# Designing a minibinder for a 2Fe-2S ferredoxin

The target is a 2Fe-2S ferredoxin from Pseudomonadota: MVKITFVQPDGSQQVVDATPGMTVMEAAKANLVPGIEAECGGACACATCHVYVDPEWREKTGEPSEMEEDMLDFAFDVREESRLSCQIKVTEELDGLVVRVPEKQF

The starting binder has 80 residues: GMIFDAMRMILRLIKQFVDDPEIREDADRFLELVDKLERRVERRKNSEDEEEAELDRRLMKMLIVQIIRFIRYVIARMLQ

Folding the sequences together gives this model.
């Protein structure tokens, strides 16, 4: 099991257990993490799985694909650390991963 | 295009009738996204790349959904 911490805009945190092979979005949905609605079901066609990933994790999560970068370009309140959580596969290396939930999930 | 004009009209109406500075700033951010997507679509008018055309359609759907969600958020704030 891999532990992932979701940090809400108010600073509150939720630590969830995730199984390698699932996505960060799937882990958030399974644990009812507020603010990650994933209405498109992981089809990479909406921004409701948008999260911020601290730069220290970038090597282990990998870089966004060209498609993800293009989609992120149109996400609300996009930042350099923005990712679509449906595009981040959980691996053993991600144990302790911290992601931040955007304040507004449009 | 007609769809971009419609999106801008809705966003500007929100700004005209809603006095909340945060909502007005969010509307301005959406106006920037609408303009950016329109420029992207116009730049590729002569493109025959079907993959790029499909991405543009996906981005348009995403932006429309985002604006609809924003409208719902604004209405919810007004009715609380």
């Amino acid at each position: 099991m891999v532990k992932i911490t979701f940090v809400q805009p108010d600073g509150s945190q939720q630590v969830v257990d995730a199984t390698p092979g699932m996505t960060v979005m799937e882990a958030a949905k399974a644990n009812l993490v507020p603010g990650i609605e994933a209405e498109c079901g992981g089809a990479c066609a909406c921004a409701t799985c948008h999260v911020y990933v601290d730069p220290e994790w970038r090597e282990k999560t990998g870089e966004p694909s060209e498609m993800e970068e293009d989609m992120l370009d149109f996400a609300f309140d996009v930042r350099e650390e923005s990712r679509l959580s449906c595009q981040i596969k959980v691996t053993e290396e991600l144990d302790g991963l911290v992601v931040r939930v955007p304040e507004k999930q449009f | 295009g007609m769809i971009f004009d419609a999106m801008r009209m809705i966003l500007r109406l929100i700004k005209q009738f809603v006095d909340d500075p945060e909502i007005r700033e969010d509307a301005d951010r959406f106006l920037e996204l609408v303009d950016k997507l329109e420029r992207r679509v116009e730049r590729r008018k002569n493109s025959e790349d079907e993959e790029e055309a499909e991405l543009d359609r996906r981005l348009m759907k995403m932006l429309i959904v985002q604006i609809i969600r924003f409208i719902r958020y604004v209405i919810a704030r007004m009715l609380q």

All structures and effects on binding described here are a model's predictions, not measurements.

1. What do R29Y in helix 2 and F70M in helix 3 do to the starting binder? Predicted affinity is essentially unchanged. Tyr29 keeps the contact with the target's Phe76 and trades a salt bridge to Asp77 for a hydrogen bond to the Ala75 backbone. Met70 rests on the target's Phe106, as Phe70 does. The starting design remains the incumbent, the best so far.

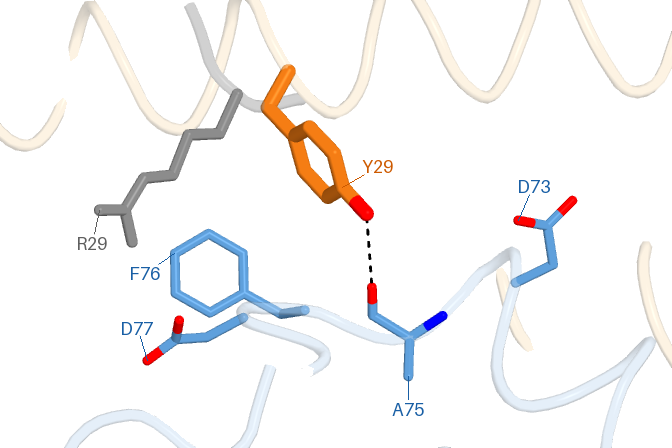
R29Y near target Ala75, Phe76 and Asp77, with the old side chain gray, the new one orange and target residues blue. In every panel, a dashed line is a polar contact in that particular model; the text follows the consensus of the predictions, so the two can differ.

2. How does the incumbent respond to K36L and R69W? Predicted affinity decreases sharply, and the model cannot place the binder reliably. Lys36 normally hydrogen-bonds to the backbone of target Asp73, while Arg69 pairs with target Glu39 and bonds to the Gln105 backbone. Losing these polar links, or having to fit a bulky tryptophan, may be the cause.

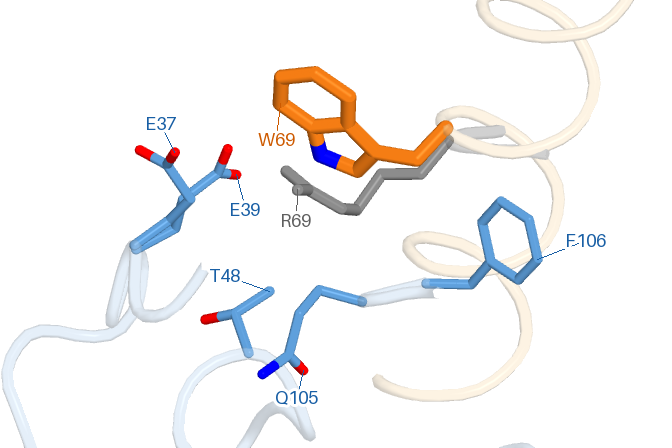
R69W overlaid on the earlier pose, near target Glu39, Thr48, Gln105 and Phe106.

3. What happens with D26M and L33F, both in helix 2? The result is a large predicted loss, with no dependable pose. Methionine cannot form Asp26's salt bridge to target Lys104, and phenylalanine adds bulk where Leu33 meets target Phe74. Either could be responsible.

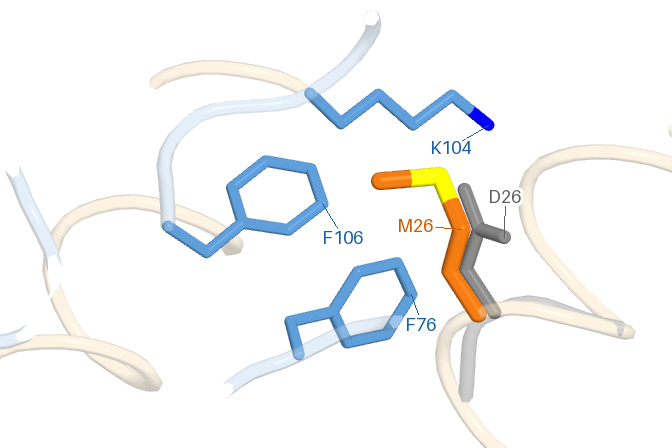
D26M overlaid on the earlier pose, near target Phe76, Lys104 and Phe106.

4. How do E22Y and L37W fare on the same helix? By the model, this design is far less likely to bind, and its position is uncertain. Tyrosine gives up Glu22's charge pairing with target Lys104. Tryptophan may also be too large for the space where Leu37 lies against target Phe74.

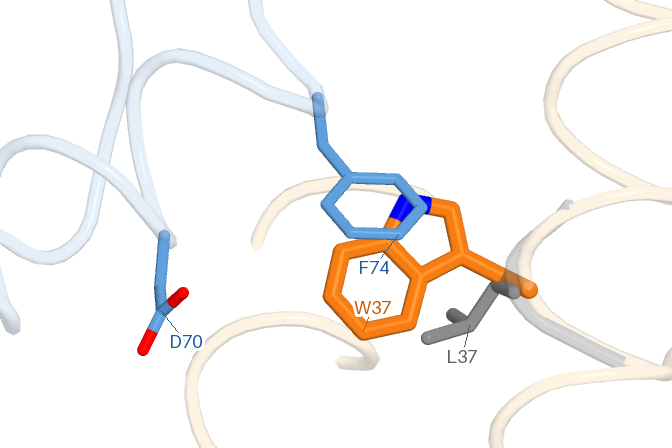
L37W overlaid on the earlier pose, near target Asp70 and Phe74.

5. What follows from F30R in helix 2 with L55A in helix 3? The modelled interface deteriorates severely, leaving no trustworthy arrangement. Phe30 packs against the target's Phe76 and Phe106, an oily setting that probably suits a charge poorly. Alanine also removes most of the side chain with which Leu55 reaches target Asp70.

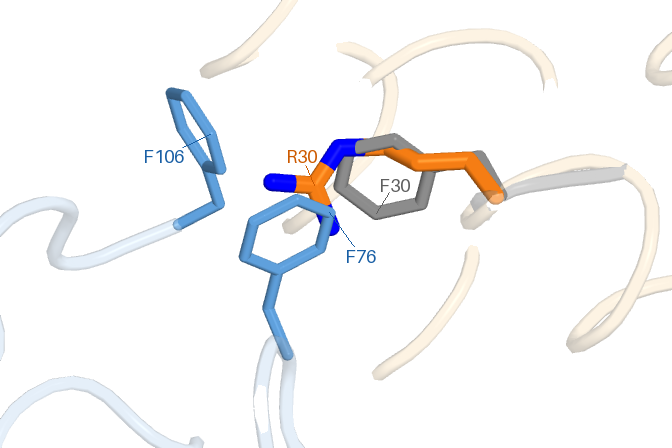
F30R overlaid on the earlier pose, near target Phe76 and Phe106.

6. Do D26E and Q66M change the prediction? Yes, predicted affinity decreases. Glu26 still pairs with target Lys104 but moves from Phe76 to Phe106. Met66 touches target Ala47, Phe76 and Phe106, yet cannot make Gln66's hydrogen bond to the Phe74 backbone. Binder Arg69 also loses its salt bridge to target Glu39. The added packing apparently does not cover these losses.

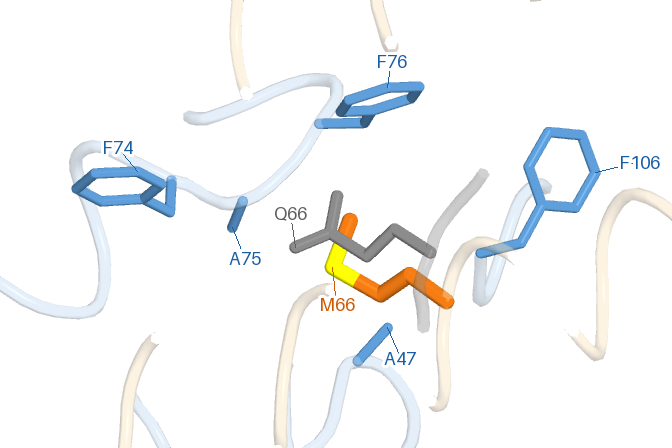
Q66M near target Ala47, Phe74, Phe76 and Phe106.

7. What if L33F is paired with R40A along helix 2? Predicted affinity falls steeply, and no reliable complex emerges. Leu33 and Arg40 both lie against target Phe74, so one contact grows while the other is cut back. L33F also appears in design 3, but neither design tests it alone.

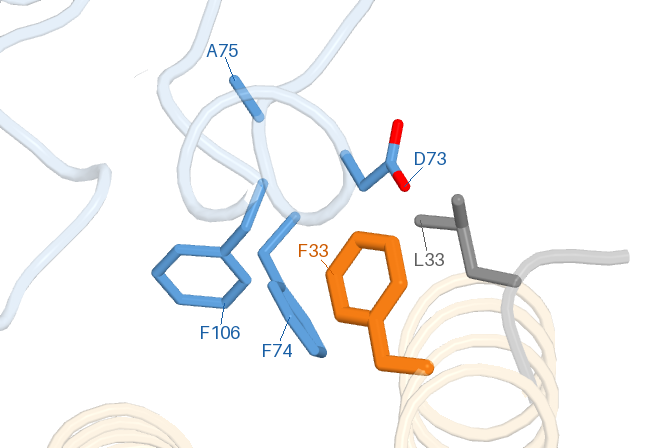
L33F near target Asp73, Phe74, Ala75 and Phe106.

8. What comes of L37F together with F70M? This is a heavy predicted loss, without a settled pose. Since F70M is tolerated in design 1, suspicion falls on Phe37. As with tryptophan in design 4, a ring may crowd target Phe74 where leucine fits.

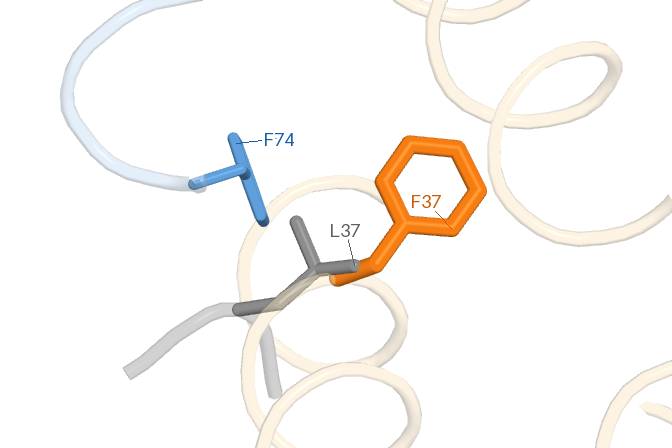
L37F beside target Phe74.

9. How does the model treat R40L in helix 2 and Y73M in helix 3? It finds the design much less likely to bind. Leu40 still touches target Phe74, but Met73 has no lasting contact, whereas Tyr73 rests on target Phe106. The binder shifts, and its Asp26 and Phe30 both leave target Phe76. The tyrosine may help hold the pose, though R40L could contribute to the shift.

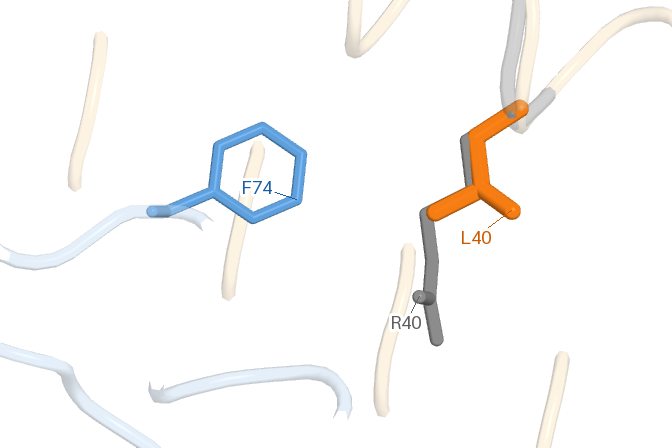
R40L beside target Phe74, with the old binder overlaid on the new pose.

10. What is the effect of L59Q and F70L, both in helix 3? Predicted affinity drops greatly, and the binder's placement becomes unclear. Leu59 sits against the target's Met71 and Phe74, where a polar amide is probably unwelcome. Leu70 also offers target Phe106 less surface than Phe70 does.

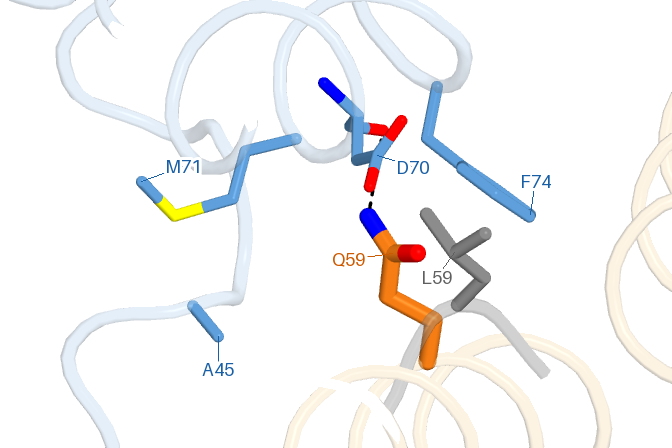
L59Q near target Ala45, Asp70, Met71 and Phe74.

11. And what of L59I with M62S, on that same helix? The modelled interface improves. Ile59 preserves the hydrophobic contact with target Met71 and Phe74. Met62 presses on target Cys46, Met71 and Phe74, whereas Ser62 only grazes Ala47 and Met71. Binder Arg58 now reaches target Cys44, and binder Gln66 bonds to the Phe76 backbone. A smaller residue at 62 may let the helix settle, although the two replacements are not separated. This design becomes the incumbent.

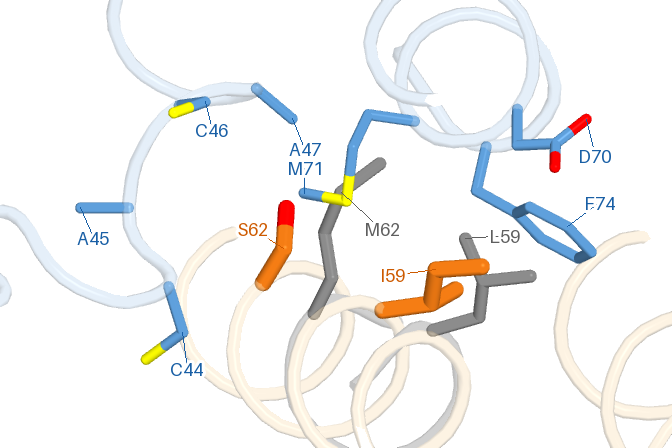
M62S and L59I near target Cys46, Ala47, Met71 and Phe74.

12. Where do F30I and K36Y take the new incumbent? Predicted affinity stays about level. Ile30 touches the target's Phe76 and Phe106, just as Phe30 does. Tyr36 keeps Lys36's contact with target Phe74 and adds a hydrogen bond to Asp73. Elsewhere, binder Arg40 loses a salt bridge and Gln66 its bond to Phe76, perhaps cancelling any benefit. Neither replacement is kept.

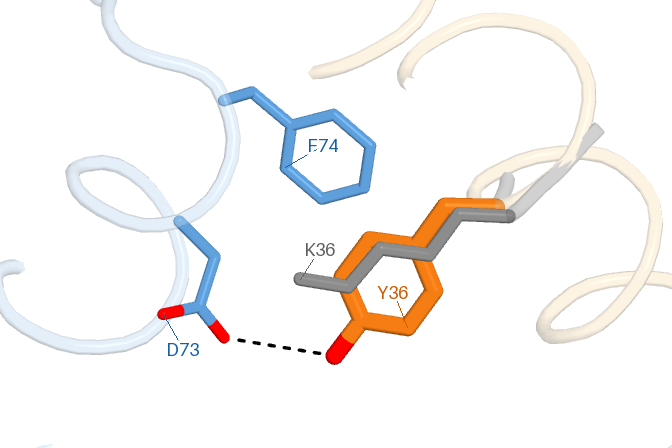
K36Y near target Asp73 and Phe74.

13. How do D26N and F30E work out in helix 2? They bring a predicted loss. Neutral Asn26 gives up the salt bridge to target Lys104 and touches only Phe106. Glu30 leaves target Phe76 and scarcely reaches Phe106. Together with design 5, this suggests that the two target rings prefer a hydrophobic neighbour at position 30.

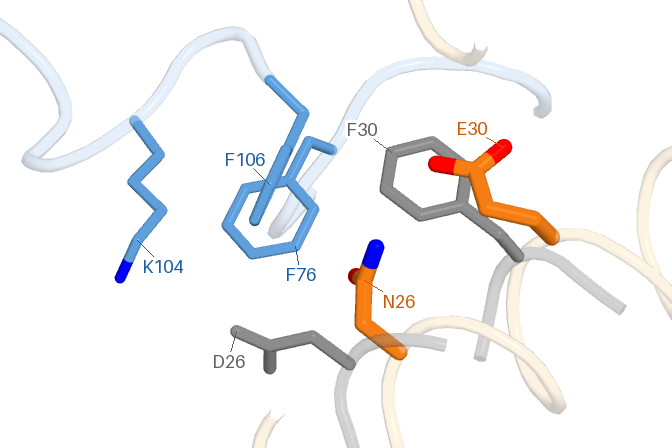
D26N and F30E near target Phe76, Lys104 and Phe106.

14. What does L33F do alongside R29Q? The pair gives a predicted gain. Leu33 touches only target Phe74, but Phe33 spans Phe74, Ala75 and Phe76. Gln29 stays on target Phe76 and drops the salt bridge to Asp77. The broader packing is a plausible cause, though the contrast with designs 3 and 7 suggests that it depends on the accompanying residues. Both replacements enter the incumbent.

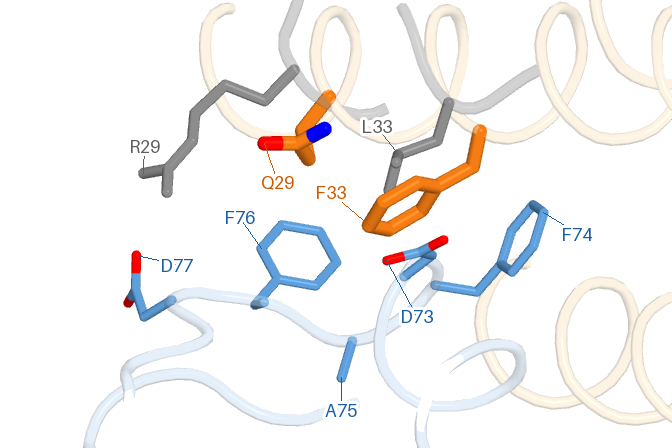
L33F and R29Q near target Phe74, Ala75, Phe76 and Asp77.

15. What happens when helix 3 takes R58M and R69L? Predicted affinity increases. Arg58 has no stable partner in the incumbent, while Met58 finds target Met67. Leu69 gives up Arg69's salt bridges to target Glu37 and Glu39 but packs on Glu37, Thr48 and Phe106. Binder Arg72 takes over the pairing with Glu37. New hydrophobic contact seems to come at little electrostatic cost, and both replacements are carried forward.

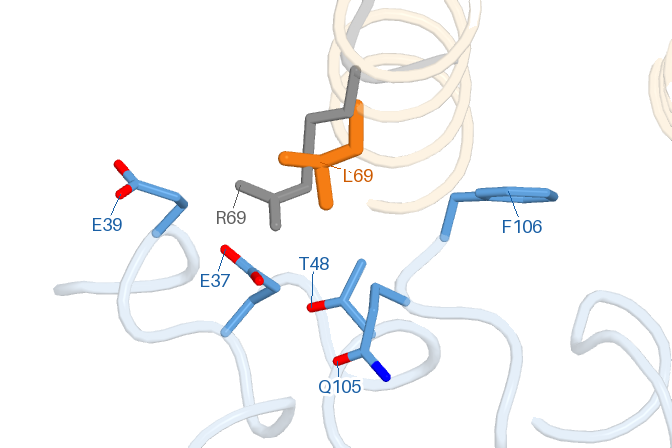
R69L near target Glu37, Glu39, Thr48 and Phe106.

16. How does this incumbent handle D26E and F33L? The modelled interface deteriorates. Glu26 keeps the same target partners as Asp26, including the Lys104 salt bridge. Leu33 retains target Phe74 but loses Ala75 and Phe76. The contacts point to the missing ring, although D26E also accompanies a loss in design 6.

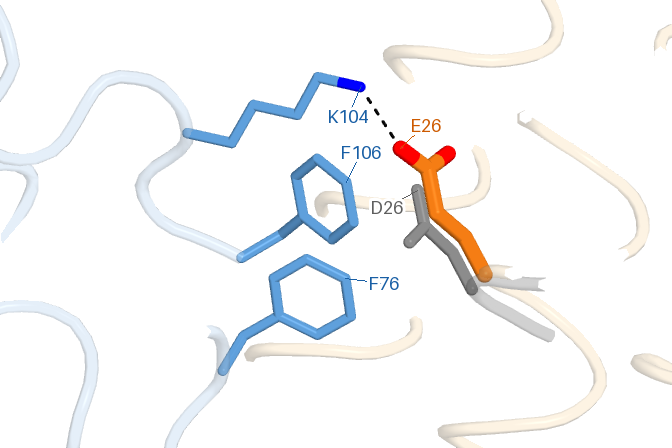
D26E near target Phe76, Lys104 and Phe106.

17. What do S62Y and F70W bring to helix 3? By the model, binding becomes far less likely. Ser62 hydrogen-bonds to the backbone of target Ala47. Tyr62 instead bonds to the Phe74 backbone and packs on Cys46, Ala47, Thr48 and Phe74, while Trp70 stays on target Phe106. Binder Asp26 loses its packing on the target's rings, and Leu55 leaves target Met71. The extra bulk may pry other parts of the interface apart.

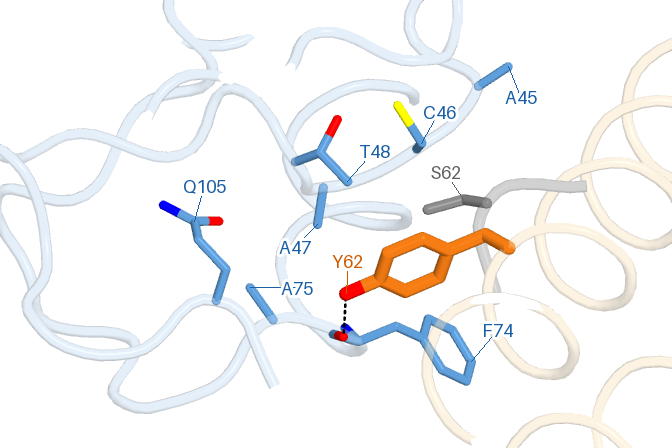
S62Y near target Cys46, Ala47, Thr48 and Phe74.

18. Do F30L in helix 2 and F70Y in helix 3 make a difference? Hardly any, in predicted affinity. Leu30 keeps target Phe76 but loses Phe106, which Tyr70 contacts just as Phe70 does. Both positions seem to tolerate a chemically similar side chain, and the incumbent stands.

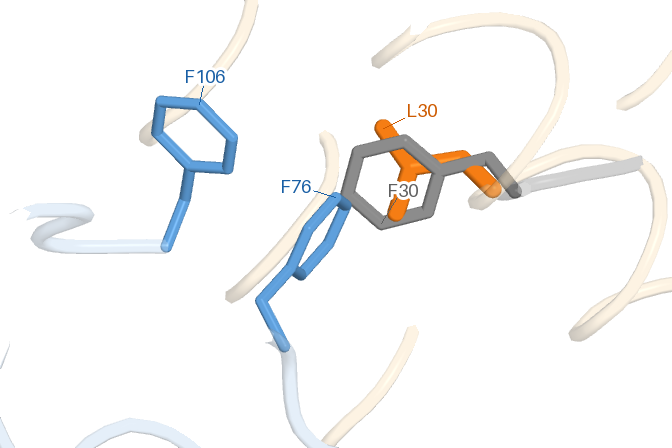
F30L near target Phe76 and Phe106.

19. What results from restoring two starting residues with F33L and L69R? Predicted affinity decreases. Leu33 again loses target Ala75 and Phe76. Arg69 regains its links to target Glu39 and the Gln105 backbone but leaves Thr48, and binder Arg72 no longer pairs with target Glu37. This agrees with designs 14 and 15 without apportioning the loss, and neither reversal is kept.

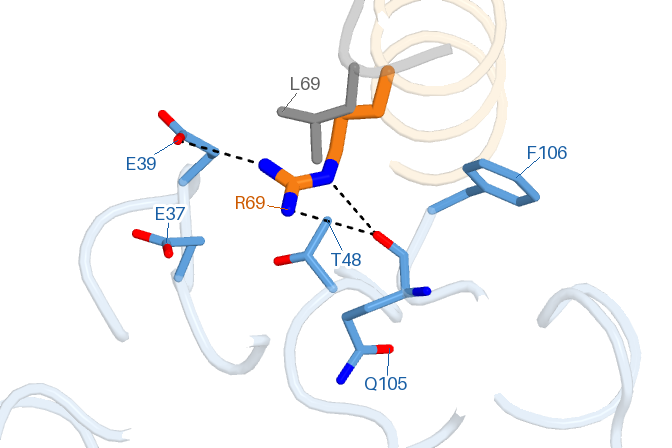
L69R near target Glu37, Glu39, Thr48, Gln105 and Phe106.

The best design overall is design 15, which carries R29Q, L33F, R58M, L59I, M62S and R69L. Its interface is modelled with confidence, and its predicted affinity is far above that of the starting binder.

Its sequence is: GMIFDAMRMILRLIKQFVDDPEIREDADQFLEFVDKLERRVERRKNSEDEEEAELDRMIMKSLIVQIILFIRYVIARMLQ

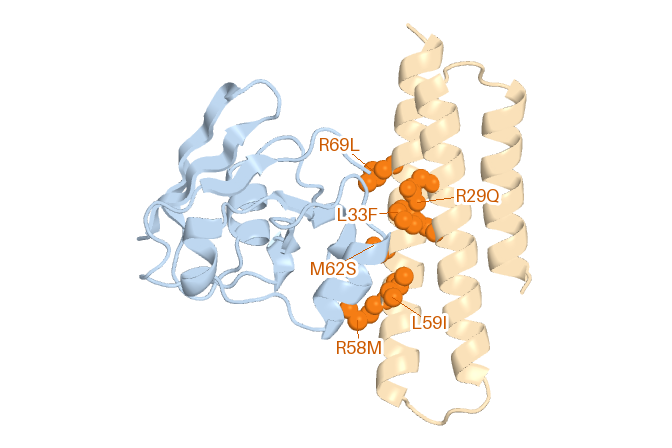
The final complex, with the target pale blue, the binder pale orange and the side chains that differ from the start as orange spheres.

What does this target want from a binder? The predictions favor hydrophobic cover for its Phe74, Phe76 and Phe106. On binder helix 2, that means phenylalanine at 33, leucine at 37 and a nonpolar residue at 30, where phenylalanine, isoleucine and leucine all serve. On helix 3, they favor methionine at 58 and isoleucine at 59 against the target's Met67 and Met71, with Leu69, Phe70 and Tyr73 around its Phe106. Position 62, beside target Ala47, appears best filled by a small residue such as serine.

The favored polar links join binder Asp26 to target Lys104, Arg40 to Asp70 and Arg72 to Glu37, while binder Gln66 bonds to the target's Phe74 backbone. The salt bridges from binder positions 29 and 69 appear dispensable.

The predictions argue against a charge at 30, a polar residue at 59, large rings at 37, 62 or 69, and the removal of Asp26's charge, Arg40 or Tyr73. Because every design makes two replacements at once, these preferences for individual positions remain inferences.